Edits to a minibinder against a HicB-like antitoxin domain

A tryptophan in a loop marks one side of the site on this target, a HicB-like antitoxin of toxin-antitoxin system domain-containing protein from Bryobacterales. Every structure here is computed, and every effect comes from comparing modelled interfaces rather than from measurement.

Target: MEYFAKFEPDPDSGFVIEFPDFGWGVSQGDDEEDGRRMATDLLTTMVQEHIRTGKELPNPGKFRGPKYRLIRLPAIQGMKAELYLALRRSGMTKAQLARRIGISKDEVDRVLDLSRHTRVERLEAAFAALGKQITIAIQDAA

Starting binder, 65 residues: MRKYKKLNLYADGEYRVFNLTDEEAEYFEEVSKNAPTFEFEGKRYEIIQLQVGKKRFIVNAREIQ

Computed backbone of the complex, before any changes:
């Protein structure tokens, strides 16, 4: 799960950060490294806010130019976001998903909460109930 | 010690930057310790995210009644 962030130079402290695809939210970083950390935290919060309120996640756009950086959710948070998309596409309710994997609806809410820990086995069971399978790809760091 | 502190506030579709007084900076330091809401300029806000930067607080919020 990844989106382009716009890093706008700020005279006082590095960069002002926003995500064009979301249309809301702002962060700021002191330099490139801090900016990427702040952008990742903001993206995580924006995705979680859309999940919490039952909103769609925007389709990731393509943005070119020196101001744009690709920001990726951490792996577990990305899997939770992908599970949310799969659940929405299926038309299944959280209650129906909970019944299919043998857990409470509150537990499904925790599985979809990017701030909460979830065992990978739970994520696999949730995807399987939606007819999906997780596959893993590892690539060199940029 | 913070001689100069800003608030970057995104709320209600608007992004605004404010220079904080020392008293306001102290207030946002307390807010940053897990407060769910804050008051600023006569309005009350629910925090979606608060980040603490080197020179500023960065807040995404929505106004509440």
């Amino acid at each position: 799960m990844e989106y382009f962030a716009k890093f706008e130079p700020d005279p006082d402290s590095g960069f002002v950060i926003e995500f064009p695809d979301f249309g809301w939210g702002v962060s700021q970083g002191d330099d490139e490294e801090d900016g990427r950390r702040m952008a990742t935290d903001l993206l995580t919060t924006m995705v979680q806010e859309h999940i919490r309120t039952g909103k769609e996640l925007p389709n990731p756009g393509k943005f070119r130019g020196p101001k744009y950086r690709l920001i990726r959710l951490p792996a577990i948070q990305g899997m939770k976001a992908e599970l949310y998309l799969a659940l929405r596409r299926s038309g299944m309710t959280k209650a129906q998903l909970a019944r299919r994997i043998g857990i409470s609806k509150d537990e499904v809410d925790r599985v979809l909460d990017l701030s909460r820990h979830t065992r990978v086995e739970r994520l696999e069971a949730a995807f399987a109930a939606l007819g999906k399978q997780i596959t893993i790809a590892i690539q060199d760091a940029a | 010690m913070r001689k100069y502190k800003k608030l970057n506030l995104y709320a209600d579709g608007e992004y605004r930057v404010f220079n904080l007084t020392d008293e306001e900076a102290e207030y946002f330091e307390e807010v940053s310790k897990n407060a769910p809401t804050f008051e600023f300029e006569g309005k009350r806000y629910e925090i979606i995210q608060l980040q603490v930067g080197k020179k500023r607080f960065i807040v995404n919020a929505r106004e509440i009644q």

The site runs from target Trp24 through Val26, Ser27 and Gln28, and is flanked by a helix bearing Met38 to Glu49 and a loop bearing Asp10 and Asp12. Each candidate is compared with the template, meaning the best design so far.

Candidate 1 changes binder Arg56 to Glu and Ile58 to Leu, both in strand 5. The arginine pairs with target Asp10 and hydrogen-bonds to Gln28, while the isoleucine rests on target Ser27 and Gln28. With these edits, predicted binding falls sharply. No reliable complex emerges, plausibly because glutamate repels the acidic loop.

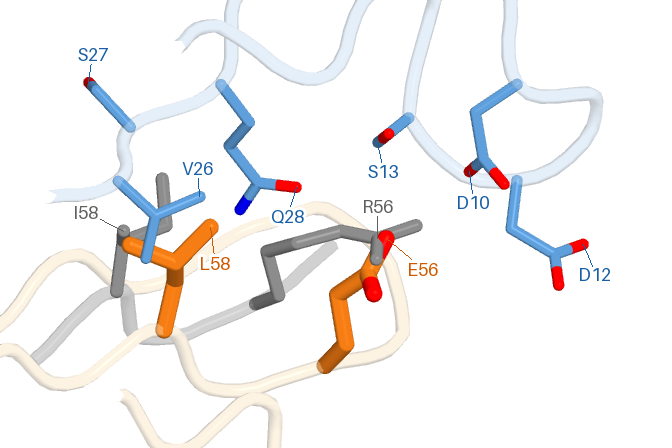
Binder Ile58 to Leu and Arg56 to Glu near target Asp10, Ser27 and Gln28, with old side chains gray, new ones orange and target residues blue. Dashes in these pictures mark polar contacts in a single prediction; the text counts only contacts that most of the models share.

Candidate 2 changes Asn8 to Ser in strand 1 and Gln51 to Glu in strand 4. The asparagine hydrogen-bonds to target Gln28, and the glutamine to target Ser27 and the Met38 backbone. Against the template, it scores far worse in the model. Its placement is uncertain; glutamate cannot donate a hydrogen bond to a backbone carbonyl, which may contribute.

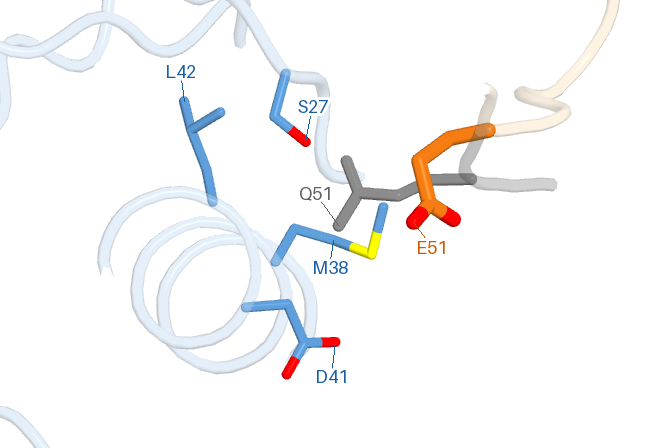
Binder Gln51 to Glu near target Ser27, Met38 and Asp41.

Candidate 3 changes Gln49 to Trp in strand 4 and Arg56 to Lys. Gln49 lies against target Leu42 and hydrogen-bonds to Thr45 and the Asp41 backbone. The edits leave the predicted hold much looser. No dependable pose appears. Tryptophan may crowd the helix, and lysine keeps arginine's charge without its hydrogen-bonding geometry.

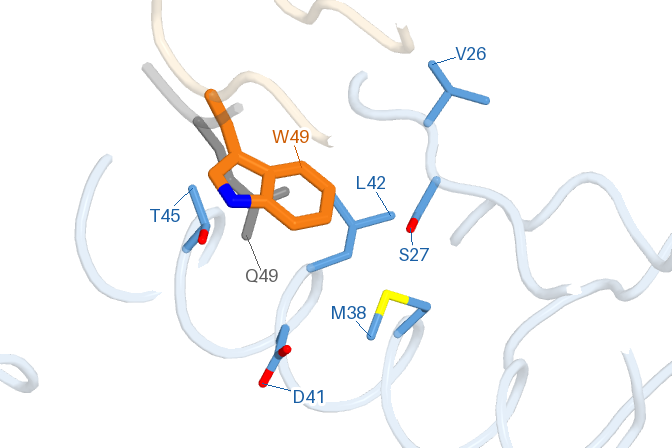
Binder Gln49 to Trp near target Asp41, Leu42 and Thr45.

Candidate 4 changes Tyr15 to Asp, Gln49 to Asn and Lys54 to Ile. Besides the helix contact at 49, this affects loop residues touching target Val16 and Val26 (Tyr15) and Asp30 (Lys54). The computed effect is strongly unfavorable. The binder finds no clear position, perhaps because aspartate suits valines poorly and asparagine has less reach.

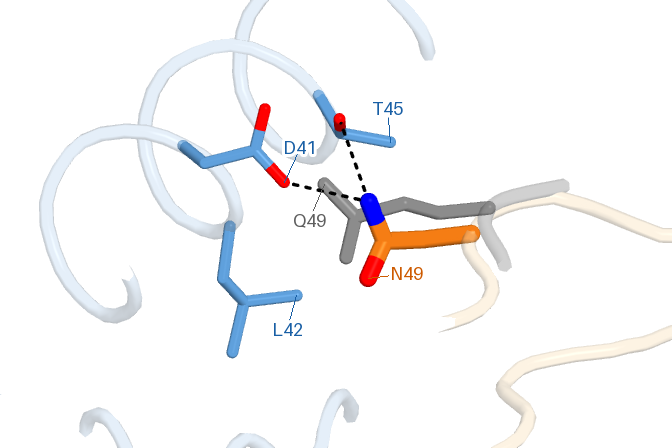
Binder Gln49 to Asn near target Asp41, Leu42 and Thr45.

Candidate 5 changes Gln49 to Leu and Val52 to Ala, both in strand 4. The glutamine hydrogen-bonds to the target helix, and the valine only grazes target Met38. With these edits, predicted binding goes up, and the candidate becomes the template. Leu49 gives up the hydrogen bonds but sits against target Asp41, Leu42 and Thr45, while Ala52 remains marginal. Nonpolar packing is the likely gain, though neither edit is tested alone.

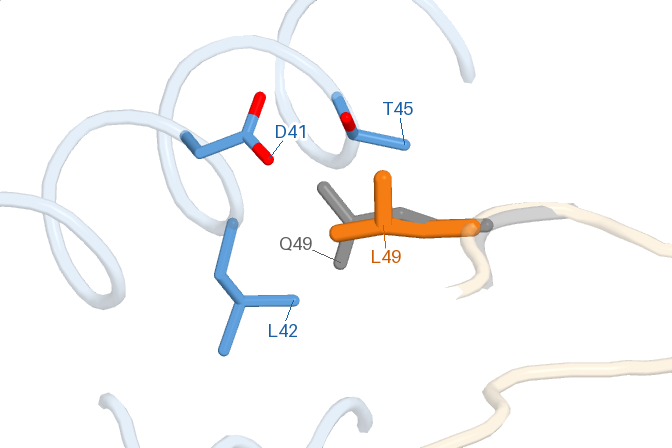
Binder Gln49 to Leu near target Asp41, Leu42 and Thr45.

Candidate 6 changes Tyr10 to Phe in strand 1, Leu49 to Phe, Gln51 to Met and Arg56 to Gly. In this template they contact, respectively, target Trp24 and Val26; the helix; Ser27, Met38 and Asp41; and Asp12 and Gln28. The modelled result is far worse. No trustworthy pose remains, possibly because polar links at both 51 and 56 are removed.

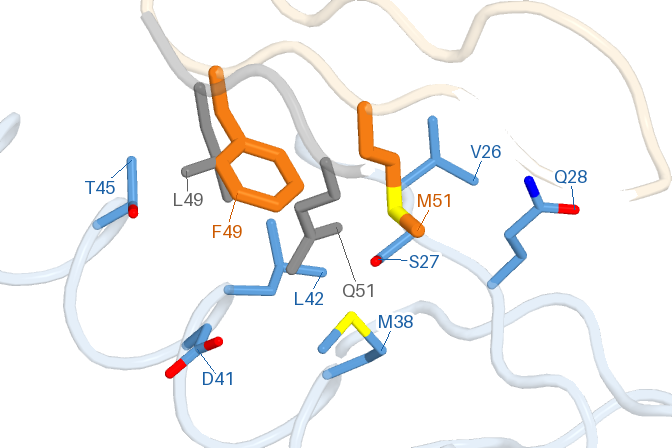
Binder Gln51 to Met and Leu49 to Phe near target Ser27, Met38, Leu42 and Thr45.

Candidate 7 changes Asn8, which hydrogen-bonds to target Gln28, to Tyr, and Leu49, which rests on the target helix, to Glu. The binder's expected grip becomes much weaker. The model cannot place it confidently; a negative charge beside target Asp41 and Leu42 is one plausible cause.

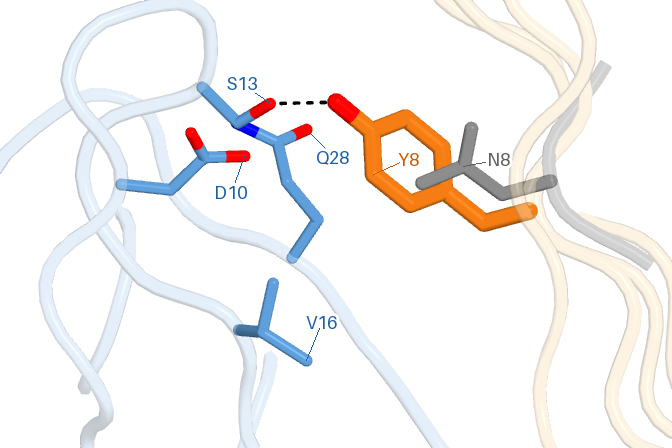
Binder Asn8 to Tyr near target Asp10, Val16 and Gln28.

Candidate 8 changes Gln51 to Ala, Ala52 to Gly and Arg56 to Gln. Gln51 links target Ser27 to the helix, Ala52 skims Met38, and Arg56 pairs with Asp12. The predicted effect is highly unfavorable. Ala51 touches target Ser27 and bonds through its backbone to Gln28, but loses the helix. Gln56 hydrogen-bonds to target Asp10, Ser13 and Gln28, which apparently cannot offset the lost salt bridge and helix link.

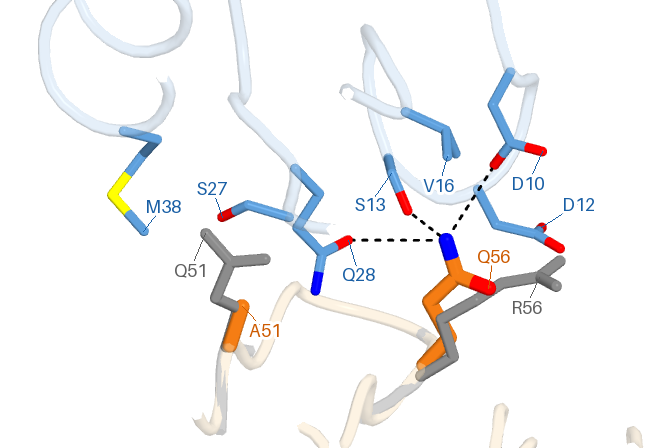
Binder Arg56 to Gln and Gln51 to Ala near target Asp10, Asp12, Ser27 and Gln28, with the old binder laid onto the new pose.

Candidate 9 changes Asn8 to Asp, Tyr10 to Phe and Gln51 to Ser. The old residues contact target Gln28, Trp24 and Val26, and Ser27 and the helix, respectively. With these edits, predicted binding goes down. The pose shifts: Asp8 has no lasting partner, Phe10 keeps only target Val26, and Ser51 bonds to Gln28, probably being too short to reach the helix. New contacts from binder Glu14 and Tyr15 accompany lost salt bridges to target Asp12.

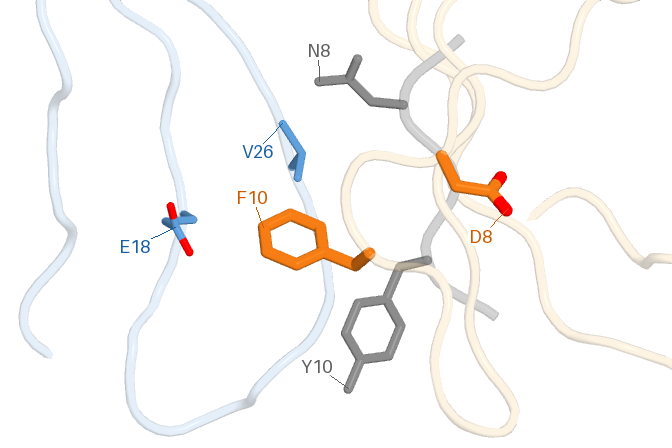
Binder Tyr10 to Phe and Asn8 to Asp near target Glu18 and Val26, with the old binder laid onto the new pose.

Candidate 10 changes Leu49, on the target helix, to Met, and Asn60, which hydrogen-bonds from strand 5 to the target Val26 backbone, to Phe. It computes as far worse than the template. Met49 keeps the same neighbors, and Phe60 meets target Trp24, Gly25, Leu42 and Thr45. The ring's added packing may not repay the lost hydrogen bond, and binder Ile48 also leaves target Trp24.

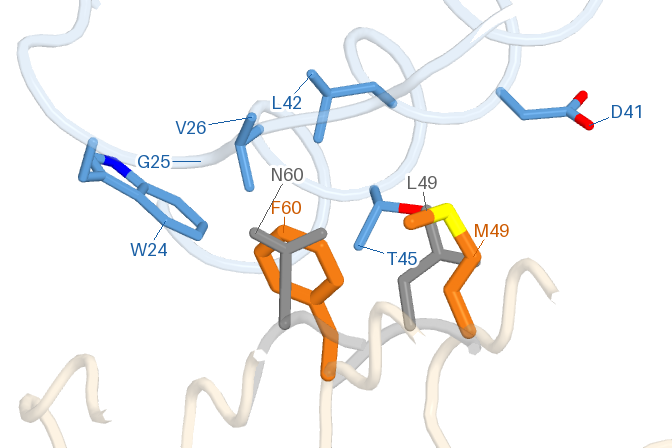
Binder Asn60 to Phe and Leu49 to Met near target Trp24, Val26, Leu42 and Thr45.

Candidate 11 changes Asn19 to Lys in strand 2, and Asp22 to Glu, Glu24 to Gln and Asn34 to Asp in helix 1. None consistently touches the target. The edits leave the predicted hold tighter and are carried forward. The new residues also stay clear of the target. Binder Tyr15 gains contact with target Val16, but the contacts otherwise offer no explanation.

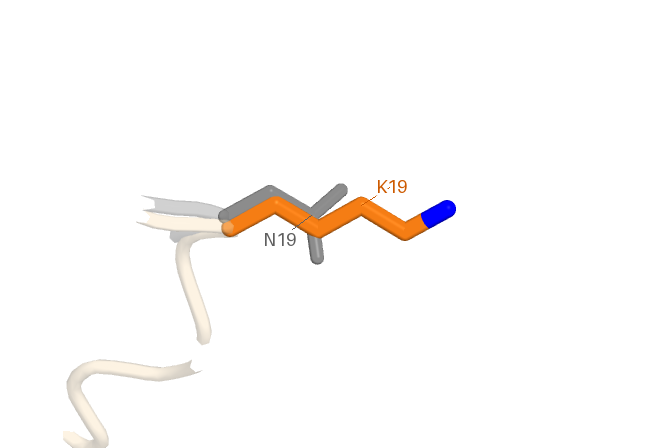
Binder Asn19 to Lys, with no target residue close enough to draw.

Candidate 12 changes Tyr4 to Pro and Ala35 to Gly in loops, and Arg44 to Lys in strand 4, all without stable target contacts. The computed effect is favorable, making this the template. The edited residues remain out of contact, but the pose shifts. Binder Glu14 pairs with target Lys55 and binder Tyr15 reaches target Trp24 and Glu49, while binder Lys6 and Asn8 lose their bonds. Similar contacts arose in candidate 9, so they do not guarantee improvement.

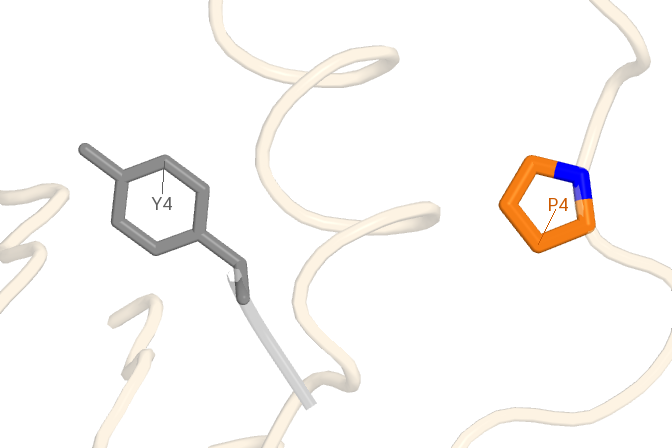
Binder Tyr4 to Pro, with the old binder laid onto the new pose and no target residue close enough to draw.

Candidate 13 changes Ile48 to Gln in strand 4, Gln51 to Lys, Lys55 to Ser in a loop and Arg62 to Lys in strand 5. Ile48 rests on target Trp24, Gln51 bonds to Ser27, Gln28 and Met38, binder Lys55 brushes the acidic loops, and Arg62 pairs with target Glu49. With these edits, predicted binding drops steeply. No credible pose results, and blame cannot be divided among the edits.

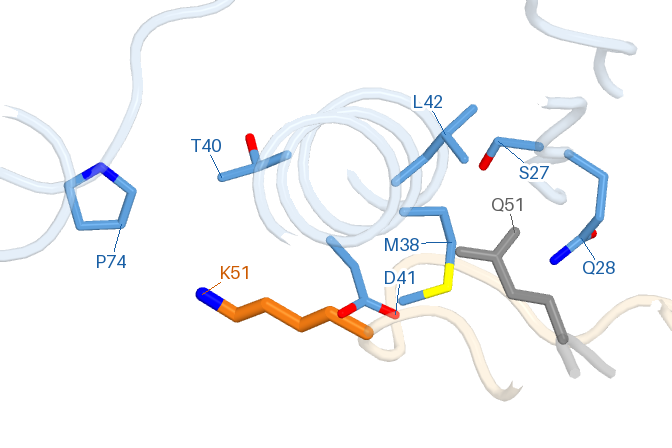
Binder Gln51 to Lys near target Ser27, Gln28 and Met38, with the variant laid onto the earlier design's pose.

Candidate 14 changes Ile48, beside target Trp24, to Glu, and Gln51, between target Ser27 and Met38, to Phe. The modelled outcome is far worse. Docking is uncertain, perhaps because a charge replaces nonpolar packing while a bulky ring replaces hydrogen bonds.

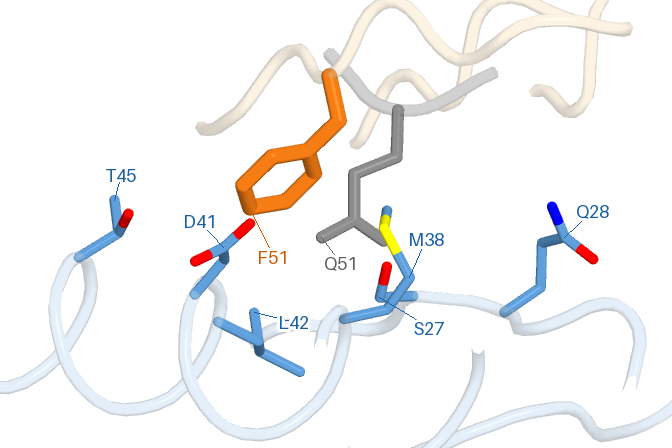
Binder Gln51 to Phe near target Ser27, Gln28 and Met38.

Candidate 15 changes Val17, which touches target Val26 from strand 2, to Ile, and the hydrogen-bonding Gln51 to Leu. The expected hold becomes much looser. Ile17 keeps its contact, but Leu51 merely touches target Ser27. Binder Leu49 also loses target Leu42, and binder Lys54 loses Asp30, suggesting that the glutamine helps seat its neighbors.

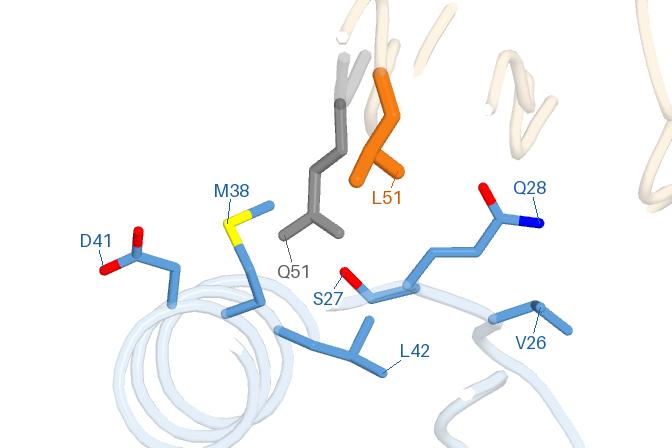
Binder Gln51 to Leu near target Ser27, Gln28 and Met38.

Candidate 16 changes Tyr10 to Phe, Val17 to Ala, Lys19 to Gly and Lys54 to Arg. The first three contact target Val16 or Val26, Lys19 only faintly, while Lys54 meets target Asp30. The predicted effect is unfavorable. Arg54 preserves its contacts and Ala17 still touches target Val26, but Phe10 and Gly19 leave Val16. Thinner packing may be responsible, along with binder Gln51 losing its bond to target Gln28.

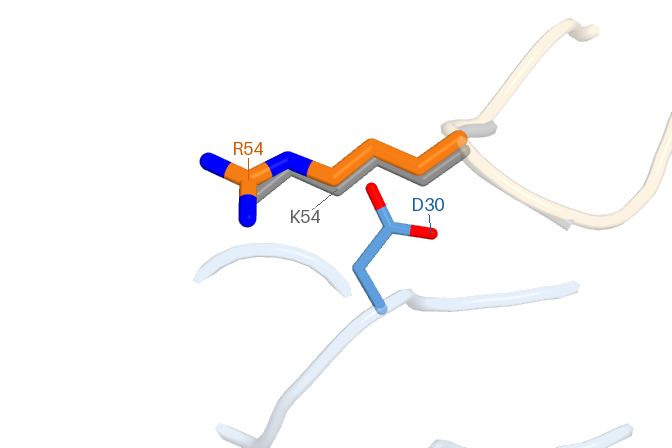
Binder Lys54 to Arg near target Asp30.

Candidate 17 changes Tyr15 to Val, Lys19 to Val, Gln51 to Lys and Arg56 to Lys. Tyr15 contacts target Trp24, Glu49 and Lys55, Lys19 grazes Val16, Gln51 spans strand and helix, and Arg56 bridges Asp10 and Asp30. With these edits, predicted binding falls greatly. The pose is unresolved, likely because several polar anchors change together.

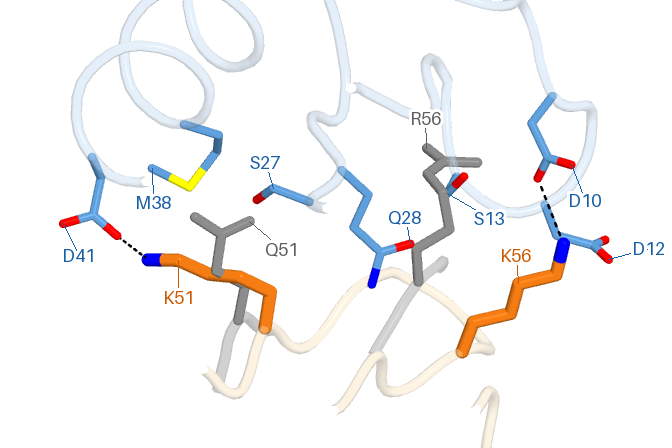
Binder Arg56 to Lys and Gln51 to Lys near target Asp10, Ser27, Gln28 and Met38.

The best design is candidate 12, which also carries the edits of candidates 5 and 11. It is predicted to bind far better than the start, with a confidently modelled interface.

Final binder: MRKPKKLNLYADGEYRVFKLTEEQAEYFEEVSKDGPTFEFEGKKYEIILLQAGKKRFIVNAREIQ

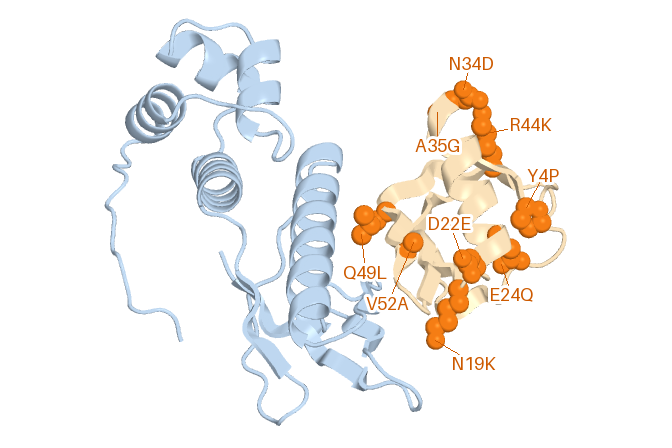
The final complex, with the target pale blue, the binder pale orange and side chains that differ from the start as orange spheres.

The predictions favor a polar core bordered by nonpolar packing. At the core, binder Gln51 hydrogen-bonds to target Ser27 and the Gln28 and Met38 backbones, Asn60 bonds to the Val26 backbone, and Arg56 pairs with Asp10 and Asp30. Around it, the model prefers leucine at binder position 49 against target Leu42 and Thr45, and retains Ile48 and Tyr15 on target Trp24, with Tyr10, Val17 and Ile58 on target Val26. At the rim, binder Glu14, Glu46 and Arg62 pair with target Lys55, Arg52 and Glu49, respectively.

The predictions disfavor replacing binder Gln51 or Arg56, even with similar residues, and placing acids at 48 or 49 or aromatic rings at 49 or 60. Every candidate combines edits, so these preferences are inferences rather than isolated effects.